# Substitutions in a nanobody against a DUF4348 protein

The surface this nanobody covers is a patch of largely hydrophobic strand residues, bordered by loops and helical segments that supply polar and charged groups. It belongs to a DUF4348 domain-containing protein from Prevotellaceae.

Target sequence, possibly a single domain: MTGKTTFYDFFKKFASDSCFQRKHILFPLKIIYEGYDYEETDSILHISKSDWIYTNFNDSIIDGQKIMLKVDTMTHTVILKGYDSGIYMKYLFKTDKRSWILFQIDDYSN

Starting nanobody: QVQLQESGGGLVQAGGSLRLSCAASGNIYSLSLMGWYRQAPGKEREFVAAINWNGNTNYADSVKGRFTISRDNAKNTVYLQMNSLKPEDTAVYYCASILQGYWGQGTQVTVSS

Predicted complex (target, then binder):
């Protein structure tokens, strides 16, 4: 079998194509906030499909907000980290039907 | 669409205080990480403070201990309490929806010596 799409190639399209992005998110999407007490319900925000707005990882997050983006192809994770801020977030993907799906965001921002 | 409107800027003497407000409209995701940035004449825009949906905050070193960011999720409003103001804090202050890259129009803060 040849021609398998890499996670990096998947993410390049996910980052720049609004229709593709929305189709590759598991809704309701969980955002988990680290550093709060052990009550998990207080630390979780659920995002419905109707609440999702296209996130352009190539332009407004990186350049306008001084945020570094790193794609971790071993863990299928995209990391956003602020240069001058405590912004630190991880977008977690898992395999889904020969592709990937975003299933969780971890917010470590401090 | 995310819409952000700052208010509360003005002229204040050094050592004084101002409270900025950012009225926001948008969905939960677009408002989940909000921040304040500022731009002084002839300088690049710089980070001031950020707050996530559950209230965790971070600050630029230059404002730690003097500025406090907060939010009221019921009102979709983000605040910046600025105390012990210095002339070097003079700038246009912008509210931002960080994950979406949206900015307000800005509010002028001028600190006279």

All structures and binding effects here are computed by a model, not measured. Numbering runs sequentially along each chain and follows no antibody scheme.

At the start, the binder's CDR1 loop lies against target Leu45, Ile47 and Trp52, CDR2 against target Tyr33, and CDR3 against target Ile53, Ile87 and Met89. The framework reaches target Gln65, Lys66 and Ser85.

## Variant 1: G101L

Binder Gly101, in CDR3, only grazes target Gln65. G101L in the binder greatly weakens predicted binding. The model finds no reliable placement for the variant, perhaps because this position needs glycine's small size or backbone freedom.

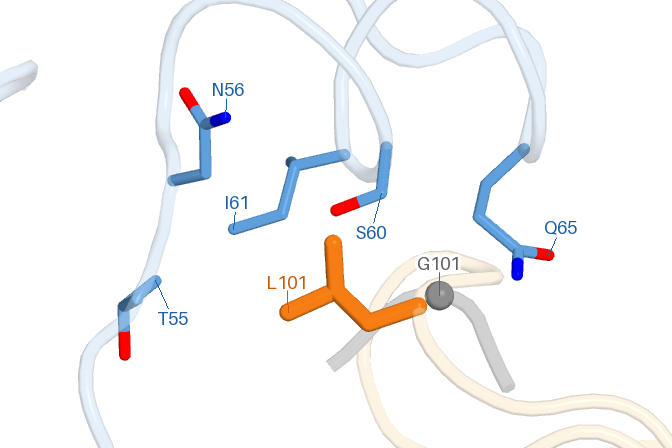
G101L overlaid on the earlier pose near target Ile61 and Gln65, with the old side chain gray, the new one orange and target residues blue. The close-ups each come from a single predicted structure, whose polar contacts are dashed; a bond that most other predictions lack is treated as absent in the text.

## Variant 2: Q100S

In CDR3, binder Gln100 rests against target Ile53 and hydrogen-bonds to target Thr55. For Q100S, the computed verdict is favorable, and it becomes the running best. Serine keeps just a faint contact with Ile53, while binder Asn52 gains a hydrogen bond to target Asp107. A shorter side chain may let the nanobody settle better elsewhere.

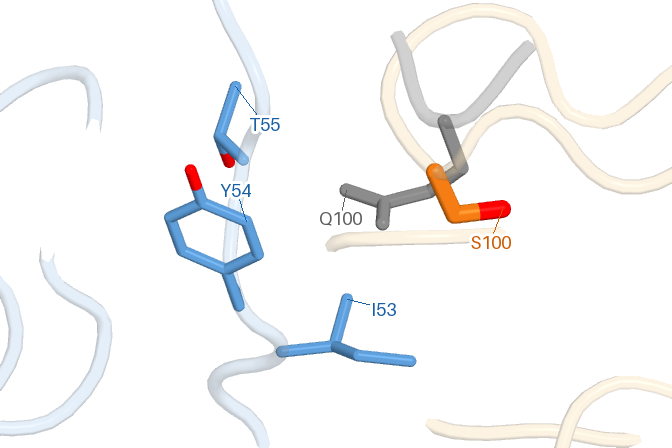
Q100S with target Ile53, Tyr54 and Thr55.

## Variant 3: G101L

With Ser100 beside it, binder Gly101 now brushes target Ile61. The predicted call on G101L here is reduced binding, so glycine stays. Leucine does pack against target Ile62, but the added contact apparently fails to repay the cost of fitting a side chain into the loop.

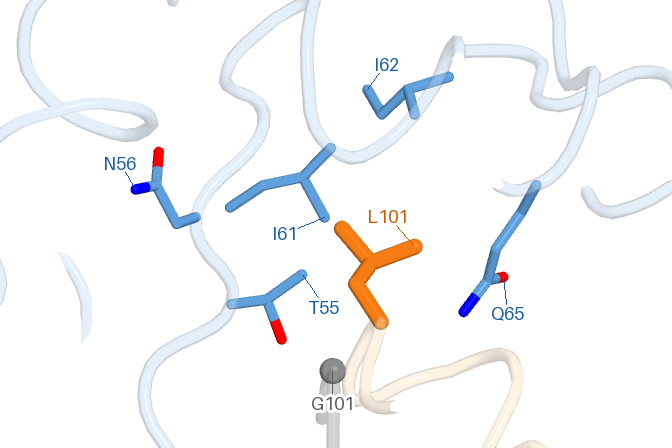
G101L with target Ile61, Ile62 and Gln65.

## Variant 4: Y29D

Binder Tyr29, in CDR1, nestles against target Ile47, Trp52 and Ile53 and hydrogen-bonds to target Thr55 and Tyr91. The modelled effect of Y29D is strongly unfavorable. No dependable complex emerges. Aspartate probably sacrifices the ring's packing while placing a charge among nonpolar groups.

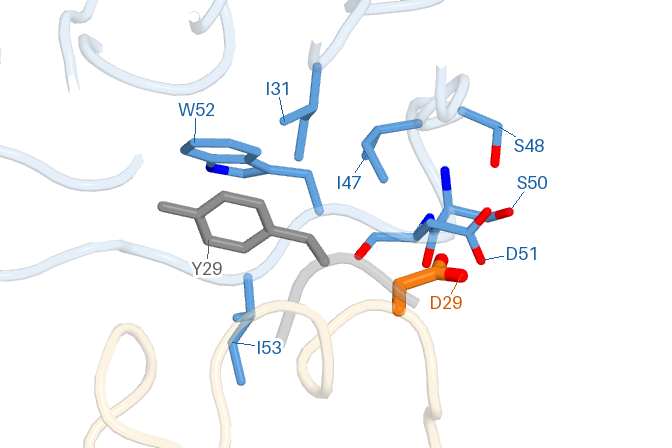
Y29D overlaid on the earlier pose near target Ile47, Asp51 and Trp52.

## Variant 5: I28T

Binder Ile28, also in CDR1, contacts target Leu45, Ile47 and Asp51. With I28T, predicted binding is roughly preserved, and the running best keeps isoleucine. Threonine touches the same residues, suggesting that a smaller, partly polar side chain with similar branching can do the same job.

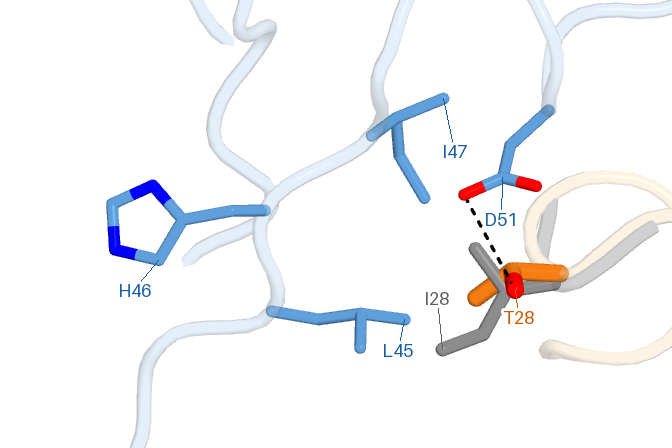
I28T with target Leu45, Ile47 and Asp51.

## Variant 6: N27K

Binder Asn27 in CDR1 lies against target Asp51 and Ile53. N27K sharply weakens modelled binding, leaving the nanobody's position uncertain. Lysine might seem a natural partner for Asp51, but a salt bridge requires suitable geometry, and the compact asparagine may simply fit better.

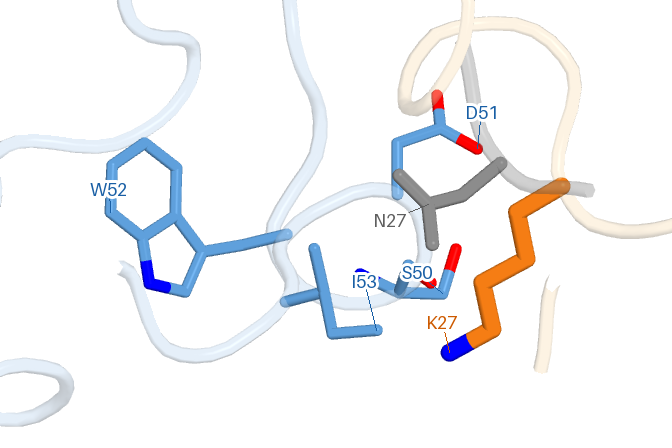
N27K overlaid on the earlier pose near target Asp51, Trp52 and Ile53.

## Variant 7: L99F

Binder Leu99 in CDR3 meets target Met89. For L99F, the predicted verdict is strongly unfavorable. The model cannot place this variant with confidence. Both side chains are hydrophobic, so shape is the likely problem: a broad, rigid ring may not fit where leucine does.

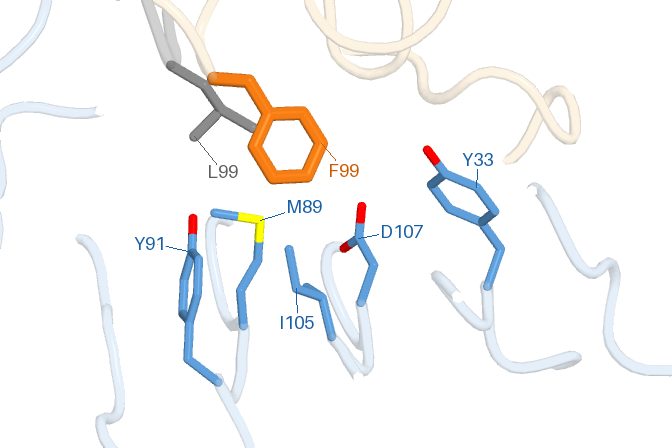
L99F with target Met89, Tyr91 and Ile105.

## Variant 8: Y29R

Arginine replaces binder Tyr29, whose ring sits against target Ile47, Trp52 and Ile53. The computed call is much reduced binding, with no trustworthy arrangement to inspect. Since opposite charges both fare badly, losing tyrosine's ring and hydrogen bonds probably matters more than the sign of the charge.

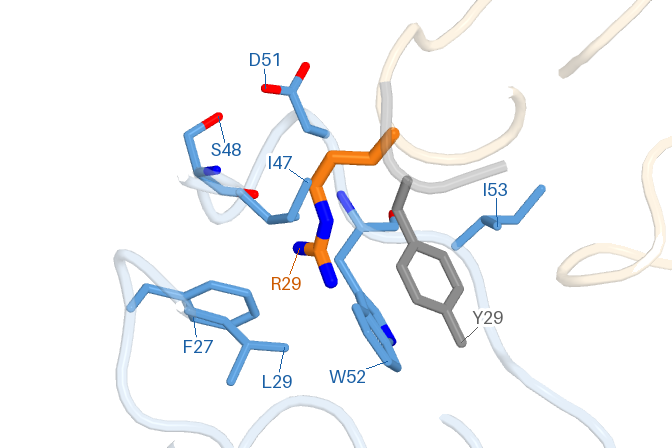
Y29R overlaid on the earlier pose near target Ile47, Asp51 and Trp52.

## Variant 9: L33I

Binder Leu33 in CDR1 leans on Ile87 in a target loop. The expected effect of L33I on binding is strongly unfavorable. No reliable contacts are available to explain it. Isoleucine has the same volume but branches nearer the backbone, which could disturb local packing.

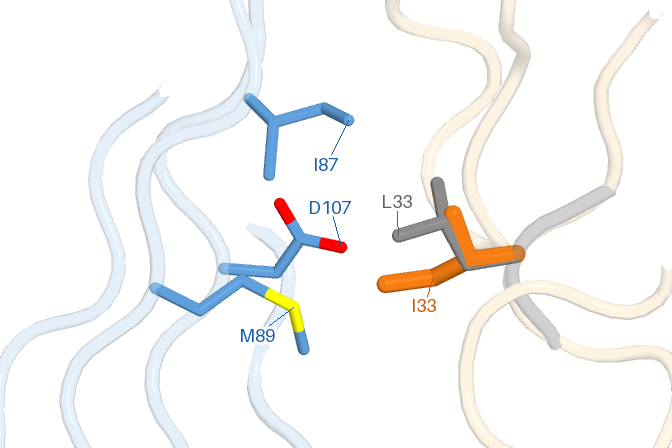
L33I overlaid on the earlier pose near target Ile87, Met89 and Asp107.

## Variant 10: N54F

Binder Asn54 in CDR2 touches target Tyr33 and hydrogen-bonds to target Ser43. With N54F, predicted binding is diminished. Phenylalanine touches both but cannot make that bond. Other binder contacts also disappear: Ile28 with target Ile47, Trp53 with target Tyr33, and the Asn52 hydrogen bond to target Asp107. The ring may nudge the whole interface out of register.

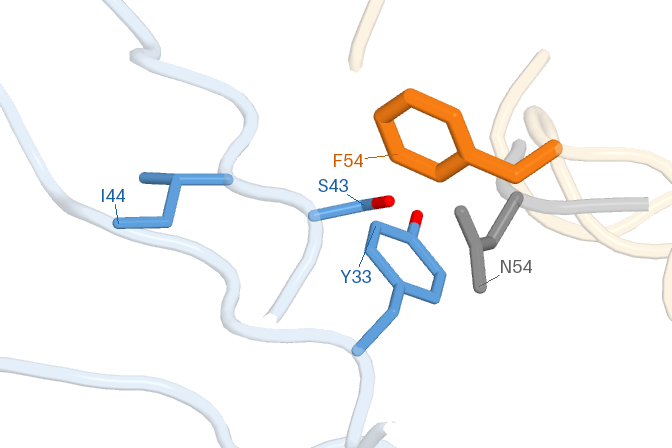
N54F with target Tyr33, Ser43 and Ile44.

## Variant 11: Y29G

Glycine replaces binder Tyr29, the hydrogen-bond partner of target Thr55 and Tyr91. Y29G greatly weakens computed binding, and the docking becomes uncertain. Because glycine adds no charge, the simplest reading of all three replacements is that tyrosine itself helps anchor CDR1.

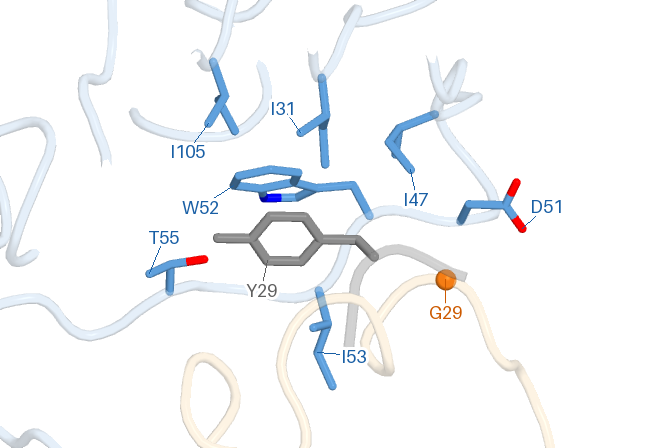
Y29G overlaid on the earlier pose near target Ile47, Trp52 and Thr55.

## Variant 12: I28L

Leucine replaces binder Ile28 against target Leu45, Ile47 and Asp51. The predicted verdict is favorable, and I28L joins Q100S in the running best. Leucine keeps the same partners, while neighboring binder Tyr29 gains a backbone-to-backbone hydrogen bond with target Asp51 and loses its bond to target Thr55. Isoleucine and threonine both branch at the beta carbon, so removing that branch may let the CDR1 backbone adjust.

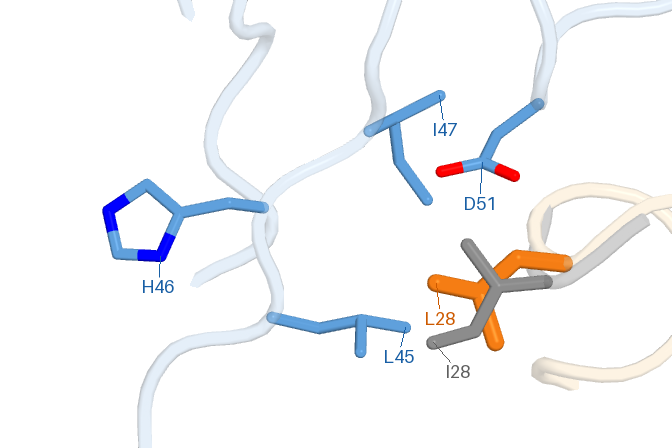
I28L with target Leu45, Ile47 and Asp51.

## Variant 13: S100I

Binder Ser100 makes only glancing contact with target Ile53. The modelled call on S100I is much reduced binding, and no convincing complex forms. With serine preferred to glutamine and isoleucine faring badly, this CDR3 position seems to suit a small polar residue, despite its hydrophobic neighbor.

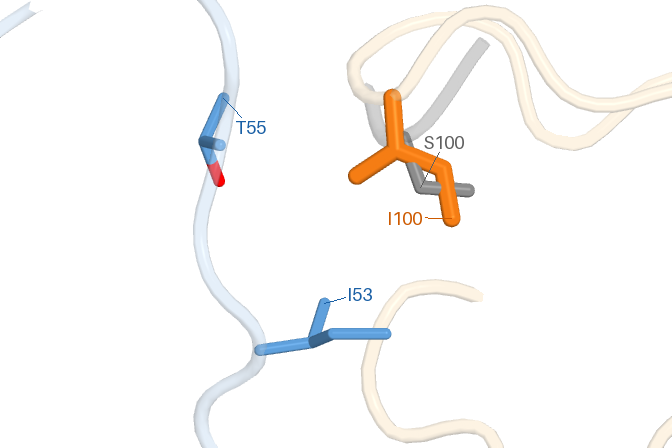
S100I overlaid on the earlier pose near target Ile53 and Thr55.

## Variant 14: N58D

Binder Asn58 in CDR2 contacts target Gly86 and Asn110 and hydrogen-bonds to the Gly86 backbone. The predicted effect of N58D is unfavorable. Aspartate retains the bond and the Asn110 contact but no longer packs against Gly86. Binder Leu33 and Asn54 gain contacts with target Ile87 and Tyr36, respectively, yet the cost of partly burying a charge may outweigh them.

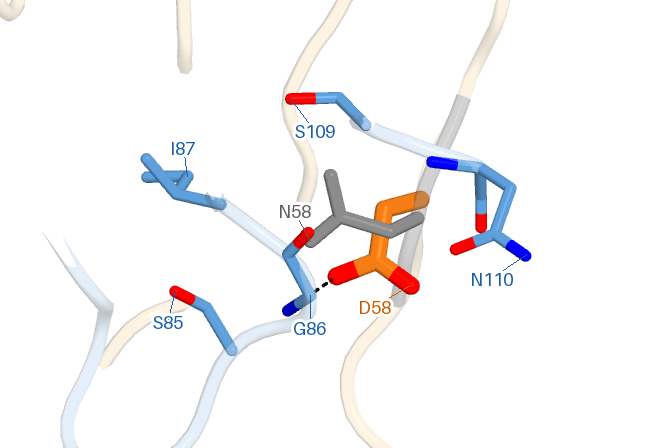
N58D with target Gly86, Ser109 and Asn110.

## Variant 15: S97L

Binder Ser97 in CDR3 scarcely reaches target Gln65. With S97L, expected binding is greatly diminished, and the model is unsure where the nanobody sits. A residue that contributes little contact can still shape its own loop, and leucine may crowd this one.

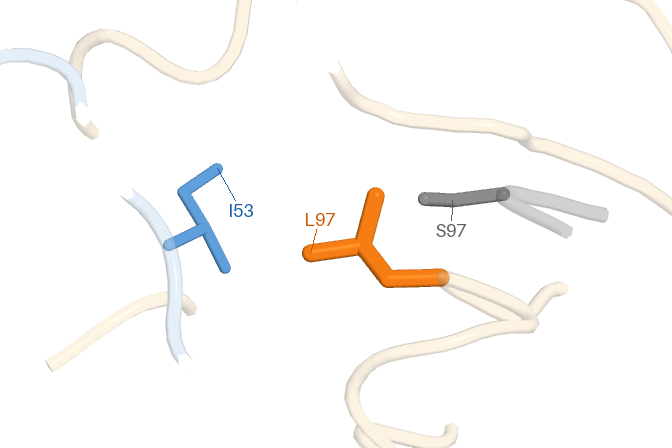
S97L with target Ile53.

## Variant 16: N58Y

Tyrosine replaces binder Asn58 beside target Gly86 and Asn110. N58Y leaves predicted binding about as it is, so asparagine stays. Tyrosine hydrogen-bonds to the backbone of target Ser109 and lies against Ser109 and Asn110, while binder Leu33 gains contact with target Ile87. One backbone bond seems to substitute for another, suggesting that this site accepts bulk more readily than negative charge.

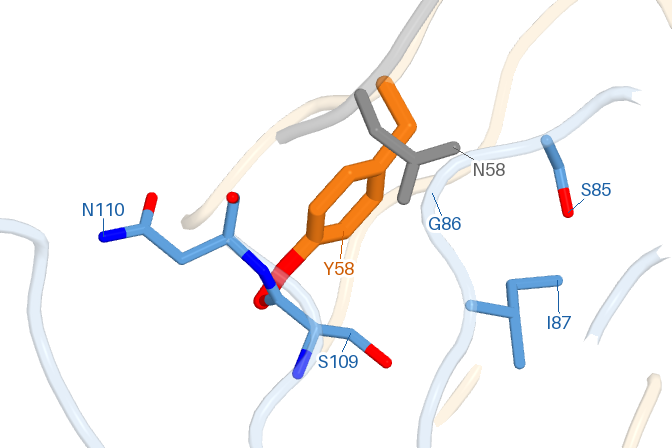
N58Y with target Gly86, Ser109 and Asn110.

## Variant 17: S97R

Arginine replaces binder Ser97, which lightly touches target Gln65. The computed verdict on S97R is strongly unfavorable, with no well-defined binding arrangement. Leucine and arginine differ in chemistry but are both much larger than serine, which points to limited room.

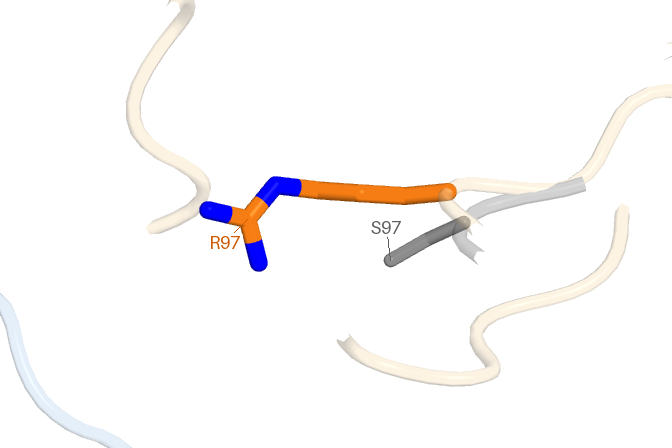
S97R overlaid on the earlier pose, with no target residue close enough to draw.

## Variant 18: S32Y

Binder Ser32 in CDR1 just skims target Ile31, Tyr33 and Leu45. The predicted call on S32Y is enhanced binding, making it the running best. Tyrosine packs against target Ile31, Leu45, Met89 and Asp107 and hydrogen-bonds to Asp107. Its ring probably fills unused space over the hydrophobic strands while its hydroxyl finds a polar partner.

Elsewhere, binder Leu33 gains contact with target Ile87. Binder Asn56 now touches and hydrogen-bonds to target Tyr33, which loses its contact with binder Asn52.

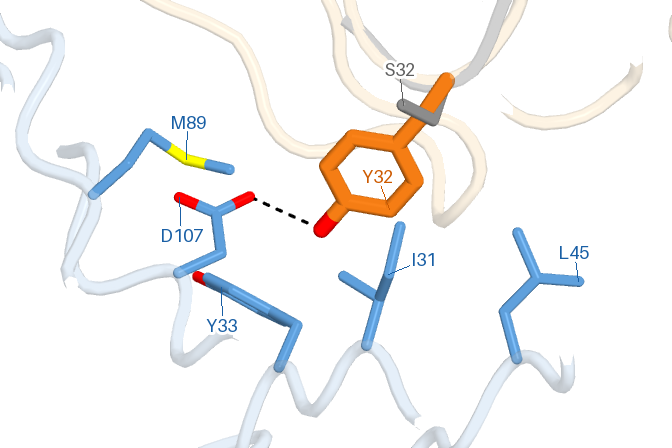
S32Y with target Ile31, Tyr33, Leu45, Met89 and Asp107.

## The resulting design

The best design overall carries I28L, S32Y and Q100S. It is predicted to bind far better than the starting nanobody, and its interface is modelled with confidence.

Final sequence: QVQLQESGGGLVQAGGSLRLSCAASGNLYSLYLMGWYRQAPGKEREFVAAINWNGNTNYADSVKGRFTISRDNAKNTVYLQMNSLKPEDTAVYYCASILSGYWGQGTQVTVSS

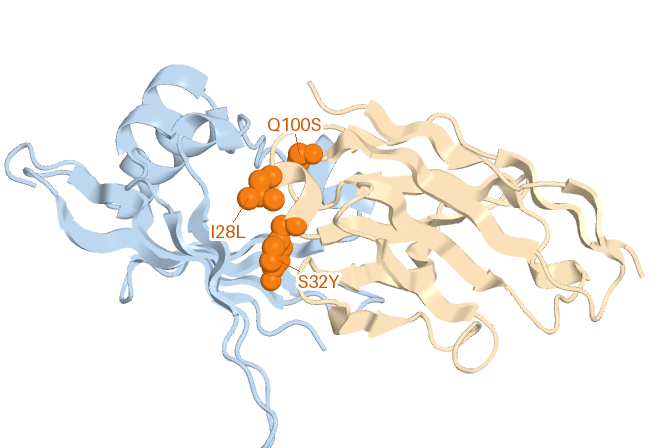
The whole final complex, with the target pale blue, the binder pale orange and the side chains from I28L, S32Y and Q100S as orange spheres.

## What this target wants from a binder

The predictions favor a CDR1 that covers the target's hydrophobic patch and hydrogen-bonds around it. Binder Tyr29 meets target Ile47, Trp52 and Tyr91, while binder Tyr32 spans target Ile31, Leu45, Met89 and Asp107. Leucine is the preferred residue among those tried at binder positions 28, 33 and 99.

Around that core, they favor neutral polar binder residues: asparagine at 27 and 54, and asparagine or tyrosine at 58. CDR3 fares best with small residues at Ser97, Ser100 and Gly101. Framework contacts persist, including binder Tyr37 and Trp103 with target Gln65 and the salt bridge from binder Glu44 to target Lys66, although no variant tests them.

The predictions argue against removing binder Tyr29, placing lysine at 27 or aspartate at 58, swapping Leu33 for isoleucine, or adding bulk at 54, 97, 99, 100 or 101. Extra size improves predicted binding only at position 32, where the target appears to offer both room and a hydrogen-bond partner.